# Editing a nanobody against molybdopterin synthase

The target is the catalytic subunit of molybdopterin synthase from Pseudomonadota. Every structure and outcome here comes from computer prediction, with no assay behind it.

Target sequence: MDKIIIQPQDFDLTTEVNLTKGDDSDIGAVVSFVGTVRDLDNESITKMTLEHYPQMTEKALVSIANQAHQRWQLGNITIIHRIGDLSVNDQIVLVITTSKHRKSAFESCEFIMDYLKTQAPFWKKEHTEDSSKWVESKTTDEDQSNSWD

Starting nanobody: QVQLVESGGGLVQPGGSLRLSCAASGFTSNNFIEGWFRQDPGKEREFVAALLVTFDVTAYADSVKGRFTISRDNAKNTLYLQMNNPKPEDTAVYYCARDDLRNRTGGPEDMNYWGQGTQVTVSS

The predicted pose of the binder on its target:
């Protein structure tokens, strides 16, 4: 069963990998991606605040996972996305895909991340010592998600 | 220039139906939320329904679930609200709104763009 959660709490990668794979002996590949808060090249980030549309964002993540199931033969998928205040080096997002063979697991994980980064309605505010600003999505991320069309 | 234009408002009997339309023009984004809000005079606007176009994901206020349906004709850039079984408490000015997720200027509580509104009156 897929697990798709938006939560303020951190997650443990090993625990979630084990739960997502479970005892399914037909699964031969597990791929995970962990996104973390990184420092800016030109200034130090002190905090990142993430917000979402509560009714819309979870449904969007479920829809992304369902599209992945339509495109590949996959086992369970886990998506955990954090919200609220995060510090540099904190985990933000976890995507775990499972499949019989490695290619589907890799491709679906990348697919989910590309769509999540550009099309799920999250807002990201970065804080530095002097300012805070809402961050727009990047053109590169949009180009990658469009390539799946 | 970007524009949202509502139409289809008017008088409807309880238990009848009415369909609102919102024609969008001038927008270049392909990932956005569009929705319907309504307002009585002297009150705050309240959420009615919204659609995230990329995934065709919908959300509804509890007060309209099962009676109203939001949909979109993407080829015509037109958002619809089908109002079935309206009640007198659904009387309001209905506004079309759009949040262009690429070019946000505020936080998640602000819709970027609003139409002029169309009056819906449900006779009592």
């Amino acid at each position: 069963m897929d697990k798709i959660i938006i939560q303020p709490q951190d997650f443990d990668l090993t625990t979630e990998v084990n739960l997502t794979k479970g005892d399914d002996s037909d699964i031969g590949a597990v791929v995970s991606f962990v996104g973390t808060v990184r420092d800016l090249d030109n200034e130090s980030i002190t905090k990142m605040t993430l917000e979402h549309y509560p009714q819309m964002t979870e449904k969007a993540l479920v829809s992304i996972a369902n599209q992945a199931h339509q495109r590949w033969q996959l086992g369970n998928i886990t998506i955990i996305h954090r919200i609220g205040d995060l510090s540099v080096n904190d985990q933000i997002v976890l995507v775990i895909t499972t499949s019989k063979h490695r290619k589907s697991a890799f491709e679906s994980c990348e697919f989910i991340m590309d769509y999540l980064k550009t099309q799920a309605p999250f807002w990201k505010k970065e804080h530095t010592e002097d300012s805070s600003k809402w961050v727009e999505s990047k053109t590169t991320d949009e180009d990658q998600s469009n390539s799946w069309d | 220039q970007v524009q949202l234009v509502e139409s289809g408002g008017g008088l409807v009997q309880p238990g009848g139906s009415l369909r609102l339309s919102c024609a969008a023009s001038g927008f270049t984004s392909n990932n956005f939320i569009e929705g319907w809000f309504r307002q009585d005079p002297g009150k705050e606007r309240e959420f009615v329904a919204a659609l995230l176009v990329t995934f065709d994901v919908t959300a509804y206020a509890d007060s309209v679930k099962g009676r109203f349906t939001i949909s979109r004709d993407n080829a015509k850039n037109t958002l619809y609200l089908q109002m079935n079984n309206p009640k007198p408490e659904d009387t309001a000015v209905y506004y079309c709104a759009r949040d262009d997720l690429r070019n946000r200027t505020g936080g998640p509580e602000d819709m970027n763009y609003w139409g002029q509104g169309t009056q819906v009156t449900v006779s009592s």

Numbering is sequential along each chain, with no antibody scheme. The starting binder uses all three of its binding loops. In CDR1, I33 rests against target Y53 and P121. In CDR2, F55, V57 and A59 cover a largely helical patch including target M56, K59, A60 and I64. In CDR3, L101, R104 and P108 surround target W123, D99 hydrogen-bonds to target Y53, and R102 forms a salt bridge with target E142.

Each step edits the incumbent, the best design so far, and is compared with it. Edited residues always belong to the binder.

## I33W and L52V

Q: What happens when CDR1 gains a tryptophan and a CDR2 leucine shrinks?

A: The pair underperforms badly in silico and is dropped. I33 lay against target Y53 and P121, and L52 against P121. The variant cannot be placed reliably, so its contacts are unknown. Tryptophan may crowd the site, but either edit could be responsible.

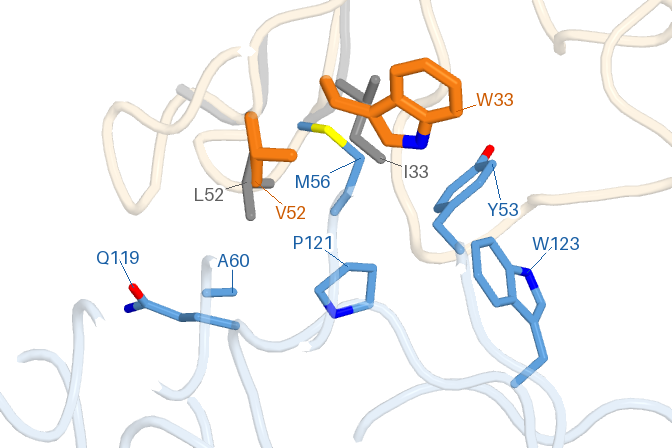
I33W and L52V, laid onto the earlier pose near target Y53, M56 and P121, with old side chains gray, new ones orange and target residues blue. Each close-up shows one of several predicted models, with close polar atoms joined by dashes; the text counts only contacts that most of the models share.

## F55L, E109Y and D110E

Q: How does a smaller CDR2 hydrophobe fare alongside two CDR3 edits?

A: The calculation favors the trio, which becomes the incumbent. L55 keeps phenylalanine's contacts with target A60, S63 and Q119, without I64 and Y115. Neither CDR3 acid had a steady partner; now Y109 meets target Y53 and E110 grazes W134. The aromatic contact plausibly helps, though no edit is isolated.

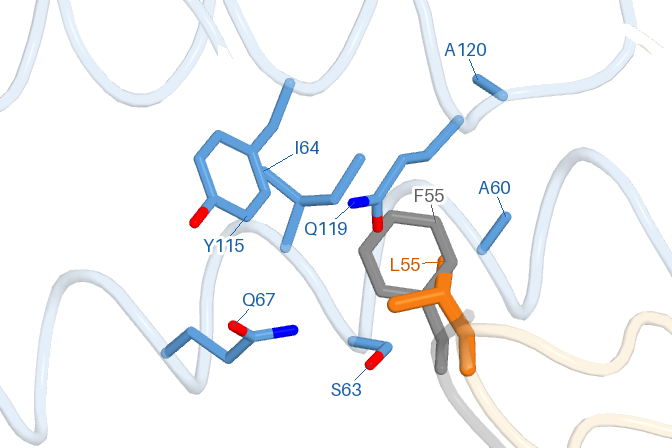
F55L beside target A60, S63, I64, Y115 and Q119.

## A59H

Q: What does a larger side chain do at CDR2 position 59?

A: It outperforms by a wide margin in silico and is carried forward. Histidine touches target Q55 and M56, as alanine did, but probably covers them more fully. In CDR3, L101 also gains contact with target Y53 and W123.

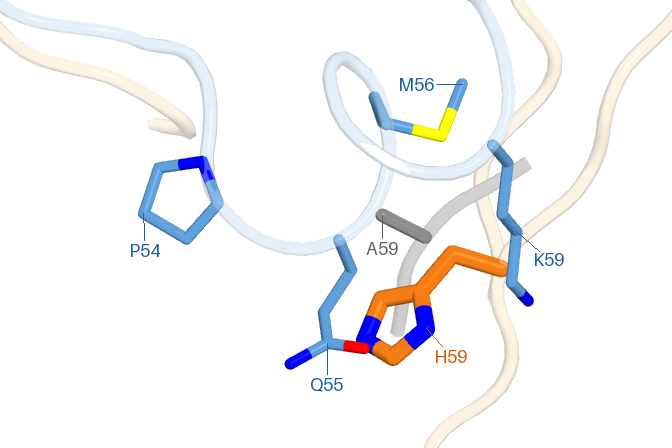
A59H beside target Q55, M56 and K59.

## R102N

Q: How does a short, neutral amide compare with this CDR3 arginine?

A: The calculation disfavors it, and R102 stays. Arginine formed a salt bridge with target E142, whereas asparagine only brushes S137 and E142. Losing both reach and charge is the likely cost.

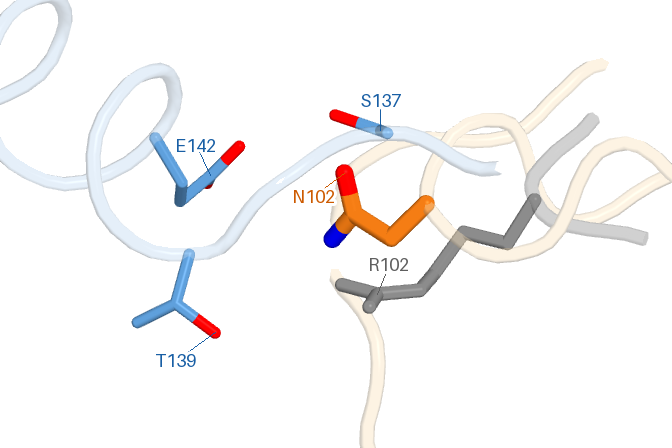
R102N near target S137, T139 and E142.

## L51G, R102K and Y109G

Q: What follows from lysine at 102, with glycines in CDR2 and CDR3?

A: This variant underperforms heavily in silico and is discarded. K102 preserves the salt bridge to target E142, and position 51 skims target M56 either way. G109 loses tyrosine's contact with target Y53 and its hydrogen bonds to Y53 and P54. That loss is a plausible cause, as is loop loosening by the glycines.

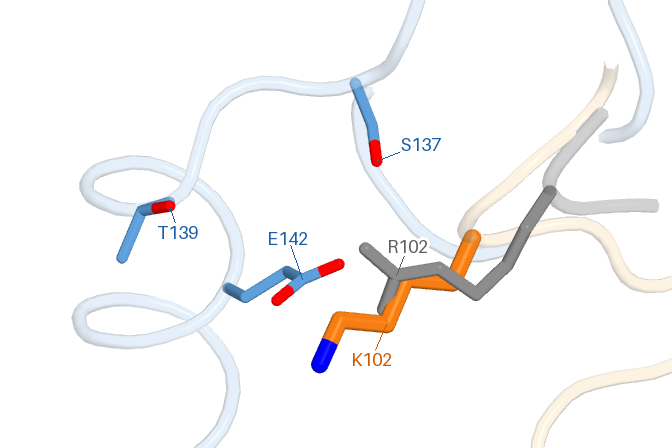
R102K near target S137, T139 and E142.

## I33V, T58G and P108D

Q: How do two smaller residues and a CDR3 aspartate fare together?

A: They are strongly disfavored by the calculation, so the incumbent stands. V33 still touches target Y53 and M56, and G58 retains the backbone hydrogen bond to target K59. D108 keeps proline's contact with target P54 but loses Y53. Replacing a rigid, nonpolar ring with an acid may unsettle CDR3, although the blame could be shared.

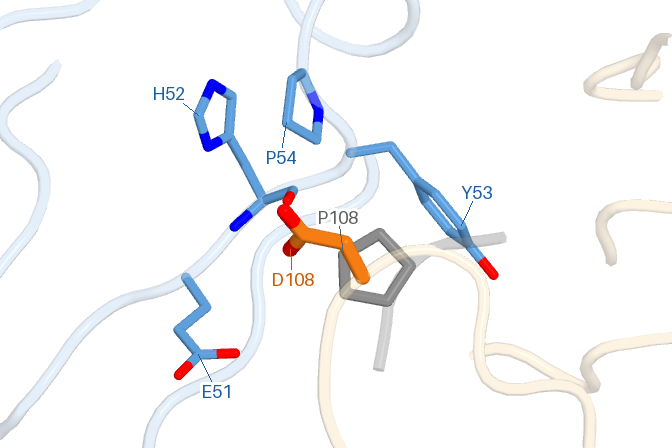
P108D beside target E51, Y53 and P54.

## H59L

Q: How does leucine compare with histidine at this CDR2 position?

A: The two come out about level in silico, and H59 remains. Leucine touches target Q55 and K59 instead of Q55 and M56, while binder L52 and V57 pick up M56. Size beyond alanine seems to matter more here than histidine's polar ring.

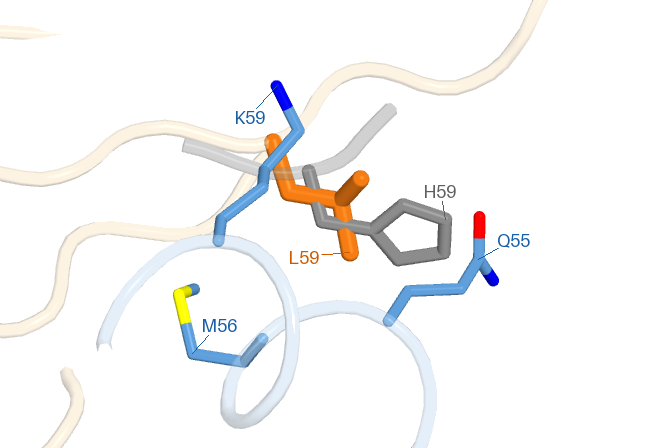
H59L beside target Q55, M56 and K59.

## T58Q and L101E

Q: What comes of glutamine in CDR2 and glutamate in CDR3?

A: The calculation disfavors them sharply, and neither is kept. Q58 preserves the backbone bond to target K59. L101 nestled against target Y53, P121 and W123; E101 instead hydrogen-bonds to target S137 and approaches the negative E142. Lost hydrophobic contact and charge repulsion make L101E the likelier cause.

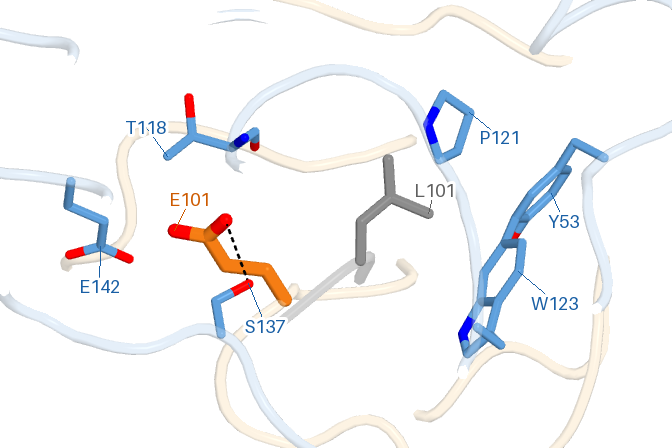
L101E among target Y53, P121, W123, S137 and E142.

## N103R and Y109L

Q: How does CDR3 respond to an added arginine and an aliphatic residue at 109?

A: The design underperforms in silico and is set aside. R103 has only fleeting contact with target E136, like asparagine before it. L109 still touches target Y53 but loses the hydrogen bonds to Y53 and P54, suggesting that tyrosine offers more than hydrophobic bulk.

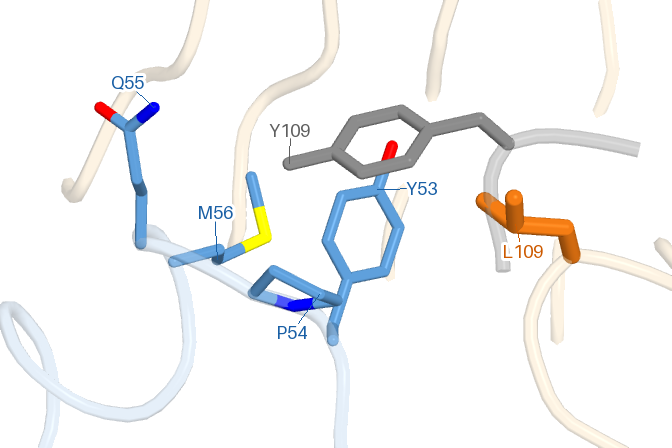
Y109L beside target Y53, P54 and Q55.

## A50Y, R102Y and Y109F

Q: What do these three aromatic edits across CDR2 and CDR3 do?

A: In silico they underperform by a large margin, leaving the incumbent in place. Y50 reaches target Y53 and M56, where alanine only grazed M56. Y102 lies against target T139 and E142 without a salt bridge. F109, lacking tyrosine's hydroxyl, has no steady partner. The lost polar interactions may outweigh the added surface.

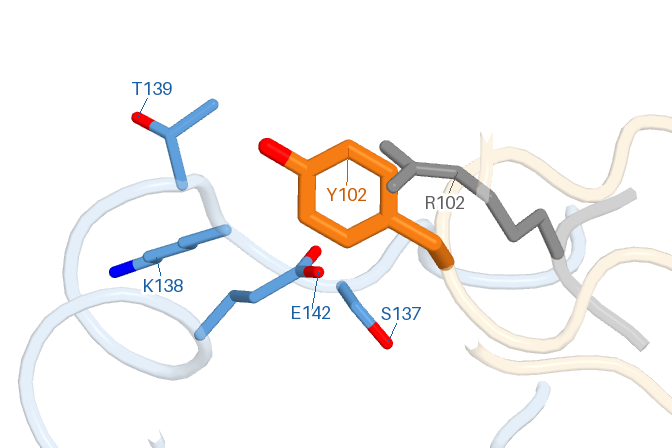
R102Y near target S137, T139 and E142.

## N31Y and D99F

Q: What happens when polar residues in CDR1 and CDR3 become aromatic?

A: The pair is disfavored by the calculation and not retained. N31 hardly reached target T118; Y31 meets Q119 and E142 and hydrogen-bonds to N146. F99 trades aspartate's bond to target Y53 for contact with W123. The pose shifts and binder L101 loses W123, so the rings may displace useful packing.

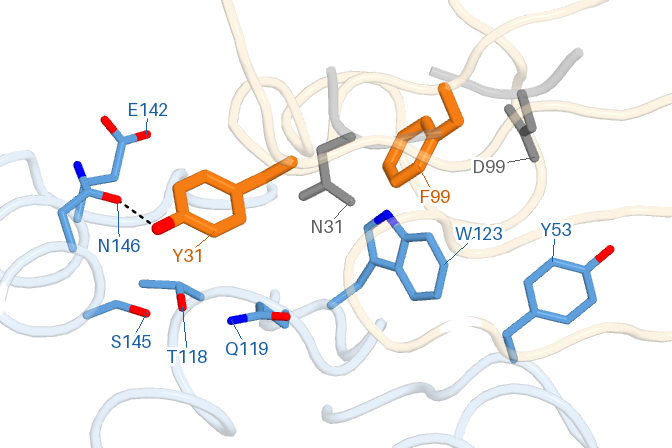
N31Y and D99F near target Y53, Q119, W123, E142 and N146.

## V57W and R104V

Q: How does enlarging a CDR2 valine combine with shortening a CDR3 arginine?

A: The result underperforms severely in silico, and both edits are dropped. W57 extends valine's contact with target K59 to Y53, M56 and P54. V104 keeps target W123 but loses W134 and the salt bridge to E51. The pose moves, and binder L55 leaves target I64 and Q119. Either edit could drive this.

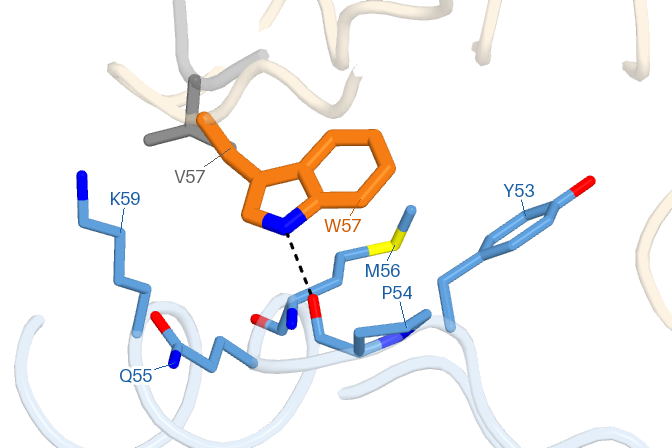
V57W near target Y53, P54, M56 and K59, with the old binder laid onto the new pose.

## N112D

Q: What does a negative charge do late in CDR3?

A: It is disfavored by the calculation, so N112 stays. Neither residue has a steady target partner, and direct contacts do not explain the result. An effect on loop shape is possible.

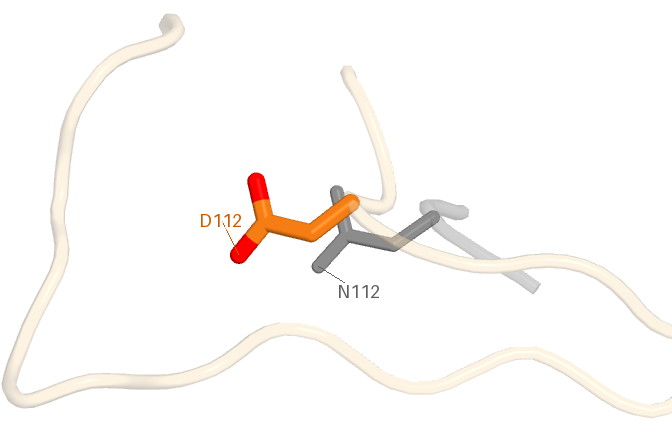
N112D, with no target residue close enough to be drawn.

## H59L and D99K

Q: How does leucine at 59 fare with a charge reversal in CDR3?

A: This combination outperforms in silico and becomes the incumbent. L59 touches target Q55 and M56, as histidine did. K99 gives up aspartate's bond to target Y53 and lies against W123, whose ring can suit lysine's long, positively charged side chain. Because H59L alone was level, D99K probably supplies the gain, at least alongside L59.

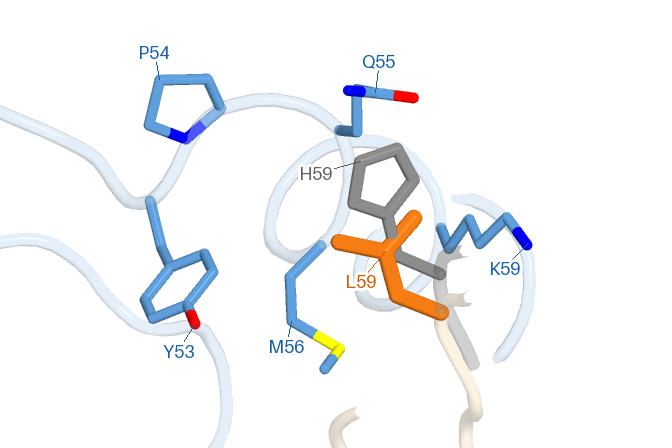
H59L beside target Q55, M56 and K59.

## V57Y

Q: What does tyrosine alone do at CDR2 position 57?

A: The calculation disfavors it strongly, and valine stays. Both residues touch target M56 and K59, but with tyrosine, binder L55 loses target I64 and Q119. The same loss accompanied tryptophan here, suggesting that a large ring pushes CDR2 out of its seat.

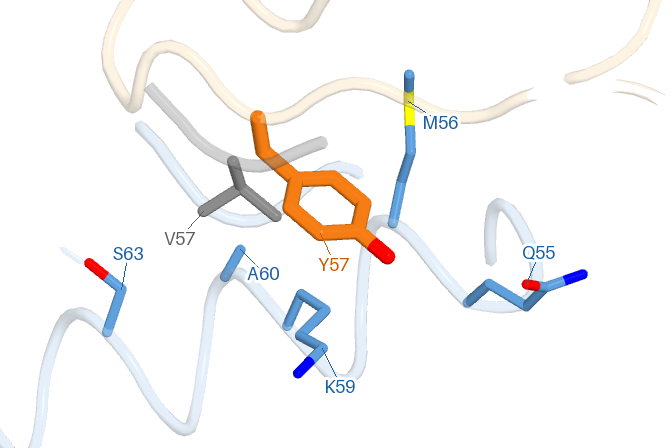
V57Y beside target M56, K59, A60 and S63.

## T105N, G106N and G107R

Q: How does this stretch of CDR3 respond to larger polar residues?

A: It underperforms in silico, and the incumbent is unchanged. N105 adds a hydrogen bond to threonine's contact with target E136, while position 106 remains peripheral. R107 loses glycine's backbone bond to target W123 and merely skims W134. The glycines may permit a turn that larger residues strain.

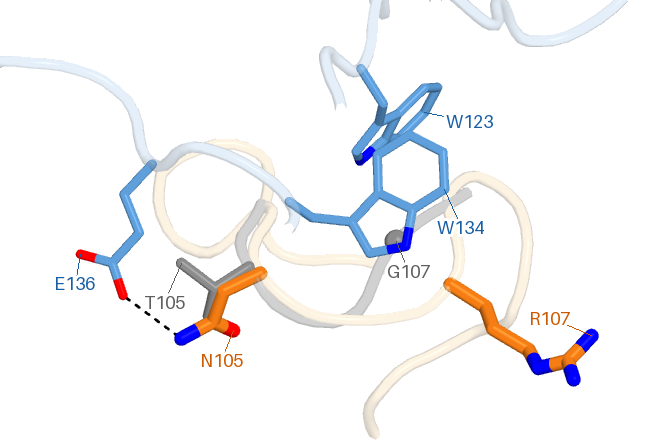
T105N and G107R near target W123, W134 and E136.

## The resulting design

The best design overall carries F55L, A59L, D99K, E109Y and D110E. It far outperforms the start in silico, and its interface is predicted with confidence.

Final nanobody: QVQLVESGGGLVQPGGSLRLSCAASGFTSNNFIEGWFRQDPGKEREFVAALLVTLDVTLYADSVKGRFTISRDNAKNTLYLQMNNPKPEDTAVYYCARKDLRNRTGGPYEMNYWGQGTQVTVSS

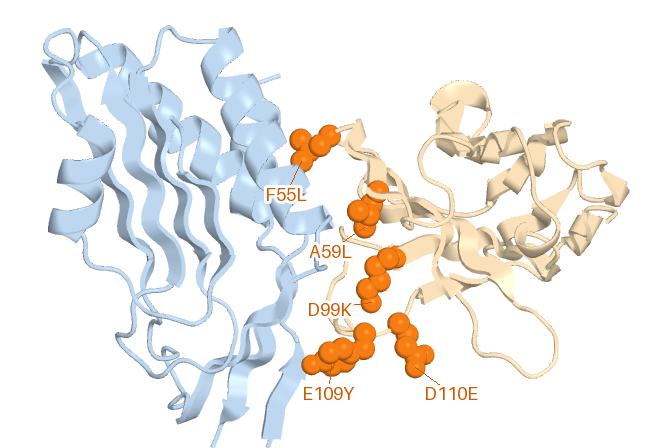
The whole final complex, with the target pale blue, the binder pale orange and side chains that differ from the start as orange spheres.

## What this target wants

On the target's helical patch, the predictions favor moderately sized CDR2 side chains: leucine at 55 against target A60, I64 and Q119, valine at 57 against M56 and K59, and leucine or histidine at 59 over Q55 and M56. Binder I33 adds hydrophobic contact with target Y53, M56 and P121.

Around target W123, they favor CDR3 with lysine at 99, hydrophobic leucine at 101, proline at 108 and glycine at 107, whose backbone bonds to W123. Binder R104 hydrogen-bonds to the target backbone at T118, A120 and F122, and Y109 now bonds to target E51 and touches W134. Arginine is preferred to asparagine at 102, although its salt bridge is not among the final contacts.

The predictions argue against large rings at 57 and acids at 101 or 112, and against replacing Y109, R104 or the CDR3 glycines. Many of these warnings come from combined edits, so they apply less certainly to any single position.